The target is General stress protein, from Terrabacteria group (the sequence shown may be one domain of it): MVTRSTFTPVADGDALDALWERSGAEPVVLFKHDPFCSISLVAYQEVANLGRDVAVVDVARAKALAKDVAKRTGVRHESPQVIVLRDGAAAWDASHWDITANAIADALADGPATP

The binder is a 64-residue minibinder, and this was its first parent sequence: MRHFDEALRNPKARRRLLAFFRENFEAYVPLLLEAYGDSPETRYFIRVMRYFREEHLAEEEARQ

The predicted pose of the binder on its target:
Amino acid sequence: MVTRSTFTPVADGDALDALWERSGAEPVVLFKHDPFCSISLVAYQEVANLGRDVAVVDVARAKALAKDVAKRTGVRHESPQVIVLRDGAAAWDASHWDITANAIADALADGPATP
Amino acid sequence: MRHFDEALRNPKARRRLLAFFRENFEAYVPLLLEAYGDSPETRYFIRVMRYFREEHLAEEEARQ
């Protein structure tokens, strides 16, 4: 049985700041989603099956936030795109058809629990 | 809807997209309405989703 993810919309730059800060304590899944793009709908289903909290940027409406994410991470903007944040940095990213629940789960598991 | 034809032509992508419509239509519609309101664009997208959820997707897959 697959537990569904909780999607939390990212509303502004202050929300991004909070996510970057939180990434120092636990990994953050950031999903850049276009609700009117079929590739992004397929990605949405993969992300929904993670069973984790997921921060969502609606890139059709929030283009400035999408640019801000690219600036903060150094990861070229693509849509759809998933970025896993650790310690204020992009530890992993995937775009388009490479976005799968298994790949994201693997990226979340790679974080060291013991420094 | 962007890249819709591309997704339908790729058998793996098509199966995943059709599964999205079957599994997520009822949950996704309120999310769209909350984000975009009851706009012509949103209503059109909902009609496309409803069409694929209700129409002959299994018959098209069987012919392929």

Every structure and every binding effect described here was computed, not observed in an experiment.

### Round 1: R16Y/F21Y

With R16Y/F21Y introduced, the predicted affinity of the binder for the target fell, so the parent sequence stayed as it was. Both residues sat on the binder's second helix. Arg16 had lain against the target's Val42 and Glu46 and formed a salt bridge with Glu46, while Phe21 had no steady contact. The model could not place the variant reliably. Tyrosine is uncharged, so losing the salt bridge may have contributed, but the two mutations were not separated.

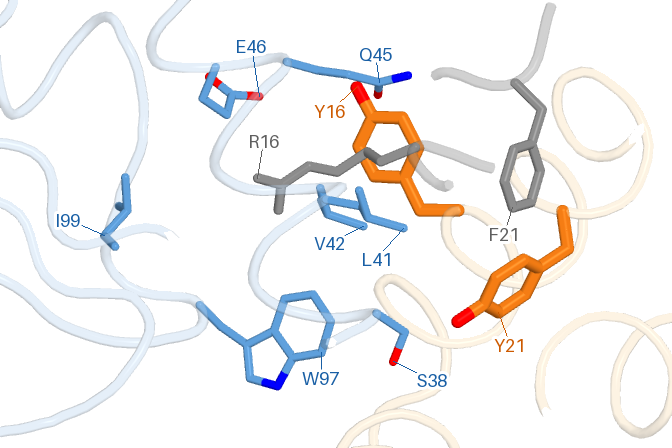
Binder mutations R16Y and F21Y near the target's Val42, Glu46 and Trp97, with the old side chains in gray, the new ones in orange and the target's residues in blue. Dashes in these pictures mark polar contacts in a single prediction; some don't hold up in repeat predictions, and the text doesn't count them.

### Round 2: N24W/Y36K

It was N24W/Y36K whose consequences were computed next: predicted binding worsened, and neither mutation was kept. Both positions were on helix 2. Asn24 had hydrogen-bonded to the target's Arg4. Tyr36 had packed against Pro35, Phe36, Asp58 and Arg61 of the target and hydrogen-bonded to Asp58. No trustworthy placement emerged for the variant. Lysine has no aromatic ring to rest against Phe36, a possible reason, though N24W may have mattered as much.

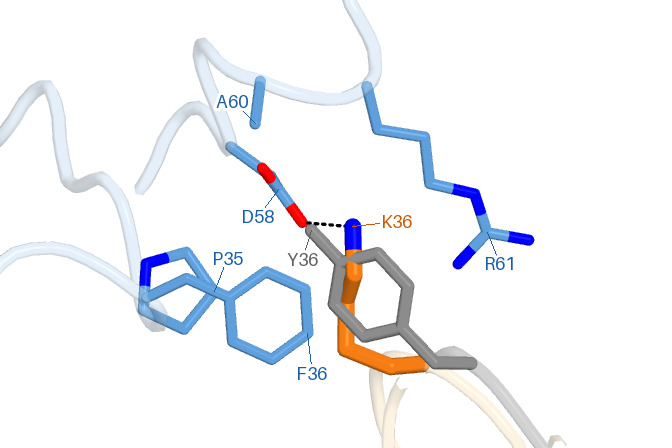
Binder mutation Y36K beside the target's Pro35, Phe36, Asp58 and Arg61.

### Round 3: F20L

My guess, from the prediction, is that F20L weakened binding; the parent sequence was retained. Phe20, on helix 2, had packed against the target's Leu41, Tyr44 and Gln45. Leucine is also nonpolar, but it is smaller and has no ring, so it probably filled this site less well. The variant's own pose was too uncertain to show which contacts survived. As the only mutation in the round, F20L accounts for the predicted loss.

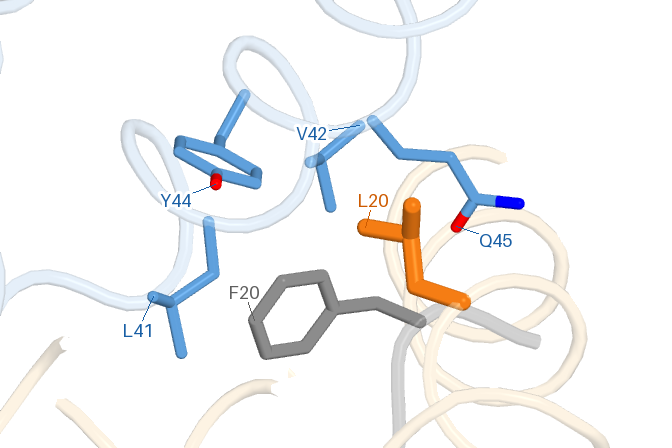
Binder mutation F20L, laid onto the earlier design's pose, near the target's Leu41, Tyr44 and Gln45.

### Round 4: F20W/Y36R

Here F20W/Y36R was examined. Predicted binding to the target was diminished by it, and the parent sequence did not change. Phe20 still packed on the target's Leu41, Tyr44 and Gln45 in the parent, and Tyr36 still combined ring packing with its hydrogen bond to Asp58. The variant again lacked a dependable pose. Tryptophan is bulkier than phenylalanine and arginine is not aromatic, so either swap could have disturbed its site; the round cannot say which did.

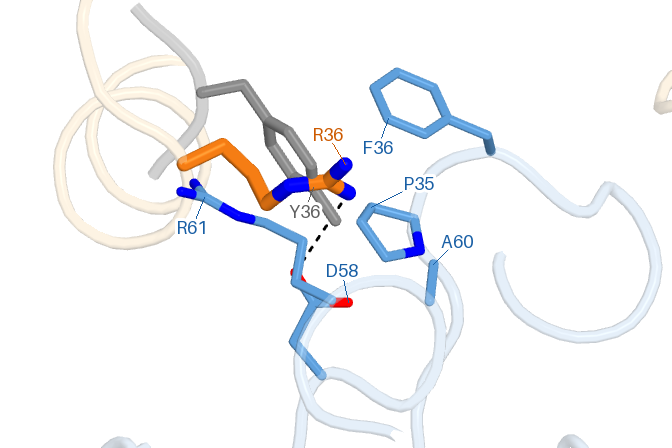
Binder mutation Y36R beside the target's Pro35, Phe36, Asp58 and Arg61.

### Round 5: A13F/E23D

With A13F/E23D introduced, the predicted affinity held about steady, and the parent sequence was left alone. On helix 2, residue 13 packed against the target's Trp97 both as alanine and as phenylalanine. Residue 23 kept its hydrogen bond to the target's Gln45, as expected when one acid replaces another. Arg2, in the binder's opening loop, also came to rest on Cys37. With the main contacts preserved, a near-tie is unsurprising.

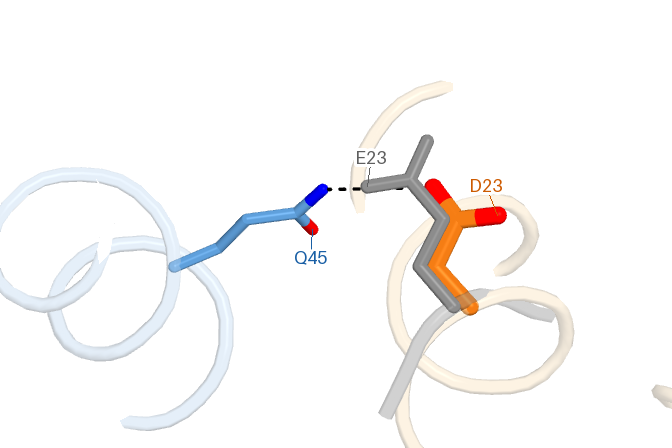
Binder mutation E23D near the target's Gln45.

### Round 6: F20G/E41D

It was F20G/E41D whose consequences were computed here: predicted binding worsened, and both mutations were dropped. Glycine has no side chain with which to replace Phe20's packing on the target's Leu41, Tyr44 and Gln45, which probably hurt. Glu41, on helix 3, had no steady contact with the target. The model gave no reliable pose, and the pair alone does not show how much each mutation contributed.

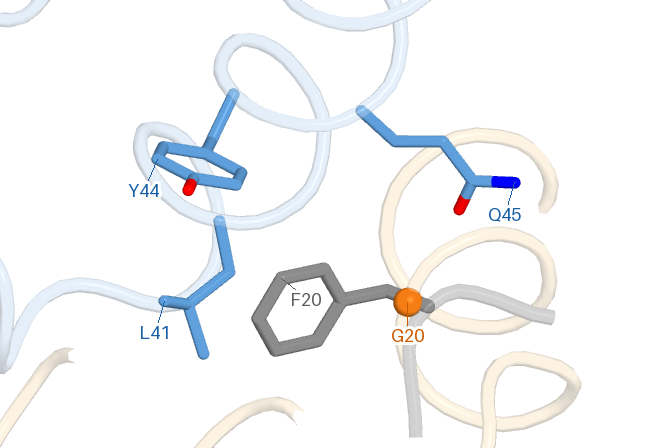
Binder mutation F20G, laid onto the earlier design's pose, near the target's Leu41, Tyr44 and Gln45.

### Round 7: Y36F

My guess, from the prediction, is that Y36F weakened binding, so Tyr36 remained in the parent sequence. This mutation removes only the hydroxyl group. The ring that had lain near the target's Pro35, Phe36 and Arg61 was still available, but the side chain could no longer hydrogen-bond to Asp58. That lost polar partner is the likeliest reason, though the model did not settle on a firm pose for the variant.

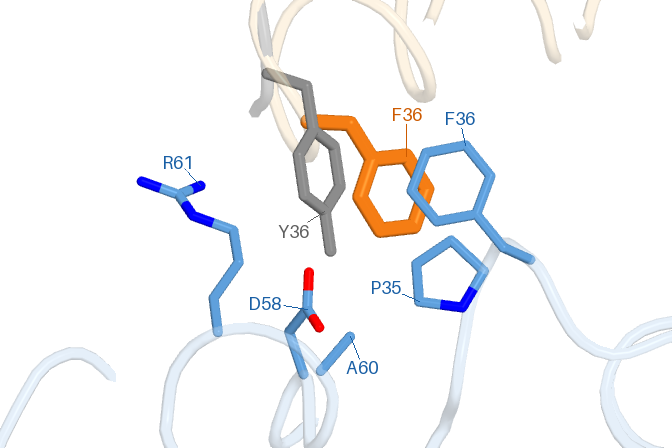
Binder mutation Y36F, laid onto the earlier design's pose, beside the target's Phe36, Asp58 and Arg61.

### Round 8: E41D

Here E41D was examined alone. Predicted binding was diminished by it, and Glu41 was retained. The mutation keeps the negative charge and shortens the side chain. Glu41 had touched nothing on the target steadily, and the variant's placement was uncertain, so the contacts do not explain the result. It does mean that F20G cannot take all the blame for round 6.

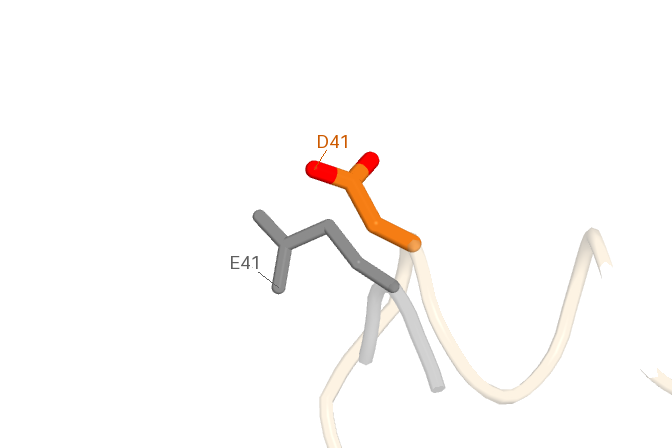
Binder mutation E41D on helix 3, with no target residue close enough to be drawn.

### Round 9: A19Q/A35Q

With A19Q/A35Q introduced, the predicted affinity held about steady, and neither mutation was carried forward. Both sat on helix 2. Ala19 had only grazed the target's Gln45; glutamine, with its longer side chain, packed against it. At position 35, the hydrogen bond from the binder's backbone to the target's Arg61 disappeared. The gain and the loss may have offset each other, but the round did not test them separately.

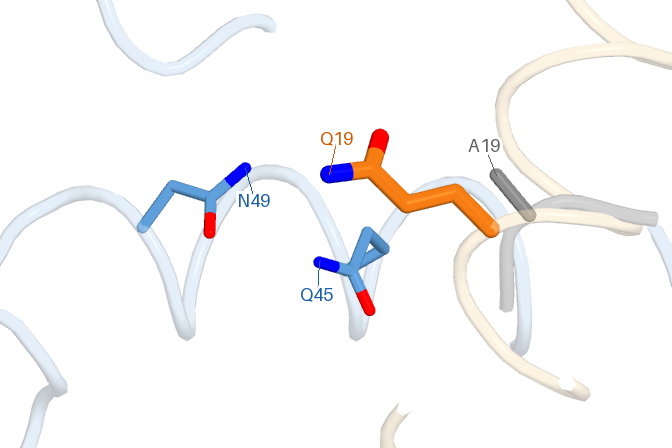
Binder mutation A19Q near the target's Gln45 and Asn49.

### Round 10: L17F/Y36H

It was L17F/Y36H whose consequences were computed next: predicted binding improved, and both mutations entered the parent sequence. Phe17 packed on the same target residues as Leu17 had: Ser38, Leu41 and Val42. His36 kept the hydrogen bond to Asp58 and still packed on Phe36 and Arg61, adding Ala60. Histidine is both aromatic and polar, which plausibly suits this mixed site. Elsewhere, Tyr28 gained a hydrogen bond to the backbone of Pro35, while Arg2 lost one of its backbone links to Ser38. The credit belongs to the pair.

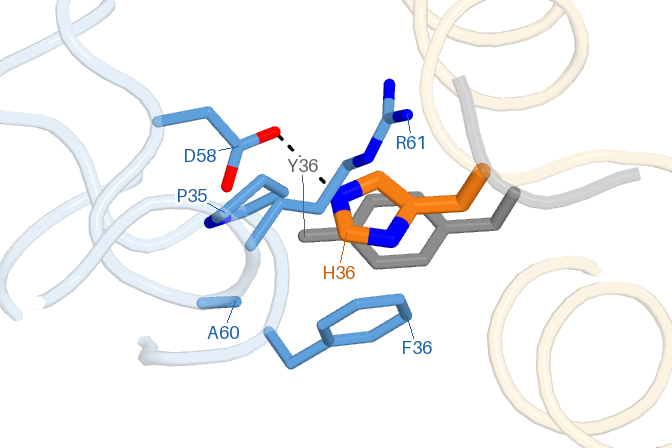
Binder mutation Y36H beside the target's Phe36, Asp58, Ala60 and Arg61.

### Round 11: F20I/F45Y

My guess, from the prediction, is that F20I/F45Y weakened binding, and by a large margin; the parent sequence kept both phenylalanines. Phe20 had packed on the target's Leu41, Tyr44 and Gln45, and Phe45, on helix 3, on Phe36. Isoleucine is nonpolar but lacks a ring, so it probably made a poor substitute at position 20. F45Y may have added to the damage, and the model found no dependable pose.

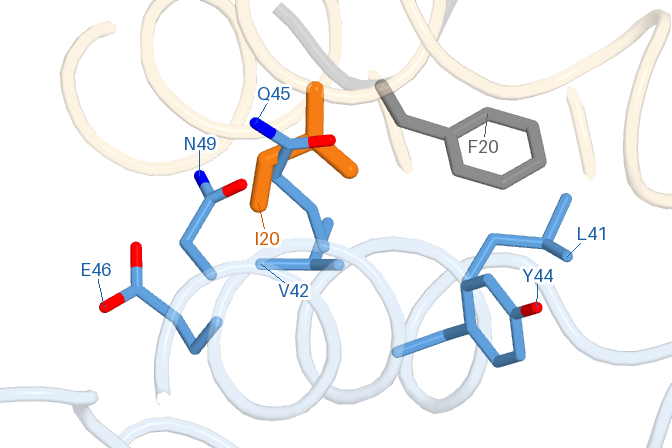
Binder mutation F20I, laid onto the earlier design's pose, near the target's Leu41, Tyr44 and Gln45.

### Round 12: Y28E/F45D

Here Y28E/F45D was examined. Predicted binding was greatly diminished by it, and neither mutation was kept. Tyr28, on helix 2, had packed on the target's Pro35, Leu41 and Tyr44 while hydrogen-bonding to His33 and to the backbone of Pro35. Phe45 had packed on Phe36. Both replacements put a negative charge where an aromatic ring had met largely nonpolar surface, a likely reason for the loss. The two effects were not separated, and the pose was unreliable.

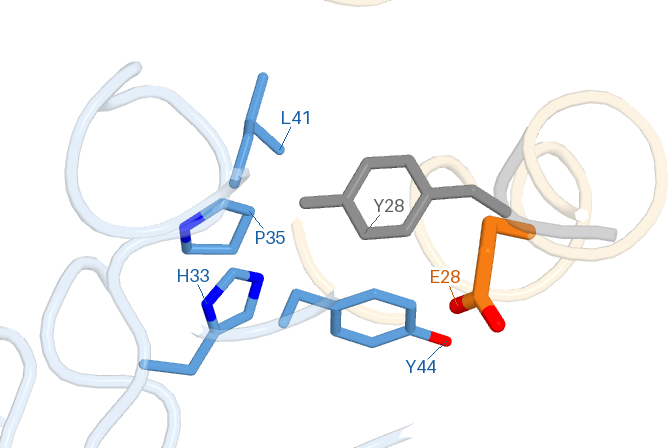
Binder mutation Y28E, laid onto the earlier design's pose, near the target's His33, Pro35, Leu41 and Tyr44.

### Round 13: A7P

With A7P introduced, the predicted affinity rose by a large margin, and Pro7 joined the parent sequence. Ala7, on the short first helix, had made only marginal contact with the target's Ser38, Val42 and Trp97. Proline packed against all three, probably because its side chain offers more nonpolar surface. Nearby, the backbone of Phe4 gained a hydrogen bond to Ser38. Since A7P was tested alone, the predicted gain can be assigned to it.

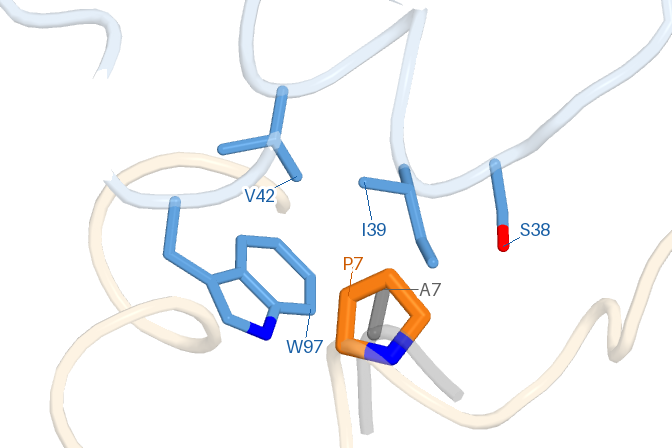
Binder mutation A7P near the target's Ser38, Val42 and Trp97.

### Round 14: F17L/N24L

It was F17L/N24L whose consequences were computed here: predicted binding worsened greatly, and the parent sequence kept Phe17 and Asn24. Phe17 had packed on the target's Ser38, Leu41 and Val42. Asn24 had hydrogen-bonded to Arg4 and Gln45 and packed on Tyr44. Leucine cannot make those side-chain hydrogen bonds, and at position 17 it gives up a ring. Either change could have mattered, and no firm pose was available to help decide.

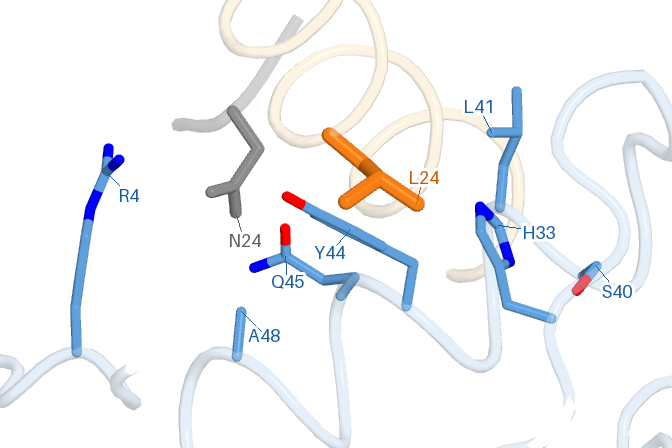
Binder mutation N24L, laid onto the earlier design's pose, near the target's Arg4, Tyr44 and Gln45.

### Round 15: N24L/E41R

My guess, from the prediction, is that N24L/E41R strengthened binding; both mutations were carried forward. Leu24 gave up Asn24's hydrogen bonds but packed on the target's Arg4, Tyr44 and Gln45. Arg41 reached Phe36, which Glu41 had not touched. Greater nonpolar contact at position 24 may have helped. Because N24L was tolerated here, F17L becomes the likelier culprit in round 14, unless E41R was compensating.

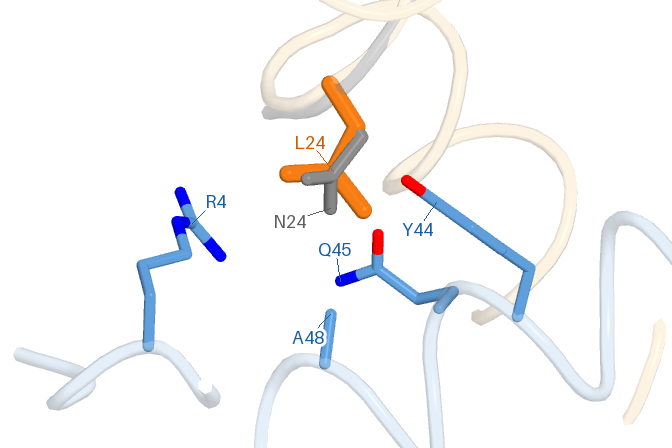
Binder mutation N24L near the target's Arg4, Tyr44 and Gln45.

### Round 16: K12R/R16I

Here K12R/R16I was examined. Predicted binding was enhanced by it, and the parent sequence took up both mutations. Arg16 had packed on the target's Val42 and Glu46, with a salt bridge to Glu46 and a hydrogen bond to the backbone of Ile99. Ile16 lost those polar links but packed on Val42, Gln45 and Glu46. Arg12, one helical turn earlier, now formed the salt bridge with Glu46. Keeping that charge pairing while placing a nonpolar side chain by Val42 may explain the gain.

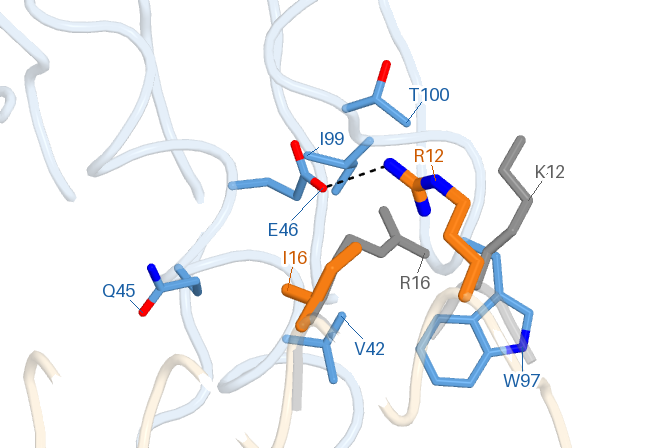
Binder mutations K12R and R16I near the target's Val42, Gln45 and Glu46.

### Round 17: M1F/A35Y

With M1F/A35Y introduced, the predicted affinity held about steady, and neither mutation was adopted. Phe1, in the opening loop, packed on the target's Phe36, where Met1 had made no steady contact. Tyr35 packed on Pro9 and Arg61 and kept the backbone hydrogen bond to Arg61. The extra contacts brought no clear predicted benefit, and the model does not show why.

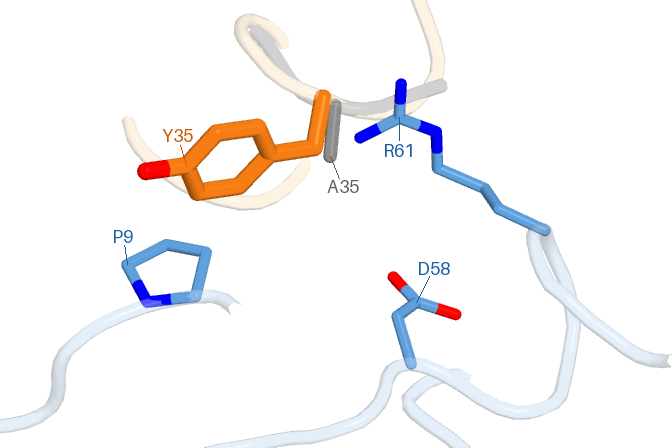
Binder mutation A35Y near the target's Pro9, Asp58 and Arg61.

### The final design

The best design overall was the parent sequence left by round 16, carrying A7P, K12R, R16I, L17F, N24L, Y36H and E41R. It was predicted to bind far better than the starting design, with a confidently modelled interface: MRHFDEPLRNPRARRIFLAFFRELFEAYVPLLLEAHGDSPRTRYFIRVMRYFREEHLAEEEARQ

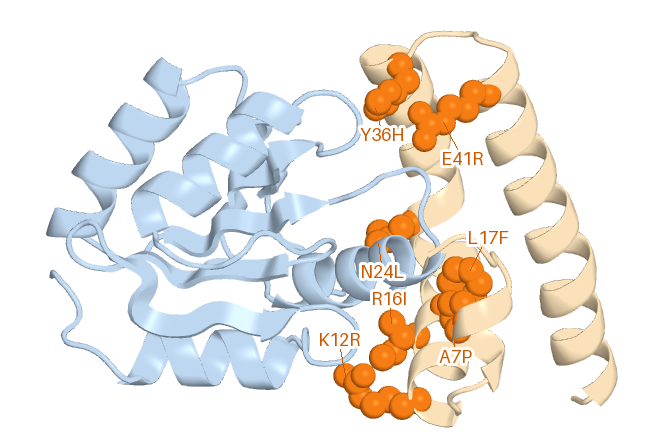
The whole final complex, with the target in pale blue, the binder in pale orange and the side chains that differ from the start as orange spheres.

### What this target wants from a binder

The predictions favor a second helix that carries most of the interface. Its central need is phenylalanine at position 20, against the target's Leu41, Tyr44 and Gln45: leucine alone did worse, and tryptophan, glycine and isoleucine did worse in pairs. Phenylalanine also looks preferable at 17, though it was never tested alone.

Position 36 appears to need a ring that can also hydrogen-bond to the target's Asp58. Tyrosine and histidine did this; phenylalanine lost the bond, and lysine and arginine lost the ring. Position 28 probably wants tyrosine, and position 45 phenylalanine, but their replacements were tested only in company.

Around the target's Val42, the predictions favor proline at 7 and, less certainly, isoleucine at 16 with arginine at 12 to pair with Glu46. Leucine at 24 and arginine at 41 worked together; aspartate at 41 did not, for reasons the contacts leave open. Positions 13, 19, 23 and 35 seemed more forgiving.

What to avoid, on these predictions, is shrinking the phenylalanine at 20, putting acids where rings meet the target's Pro35 and Phe36, and assuming that any added contact will help.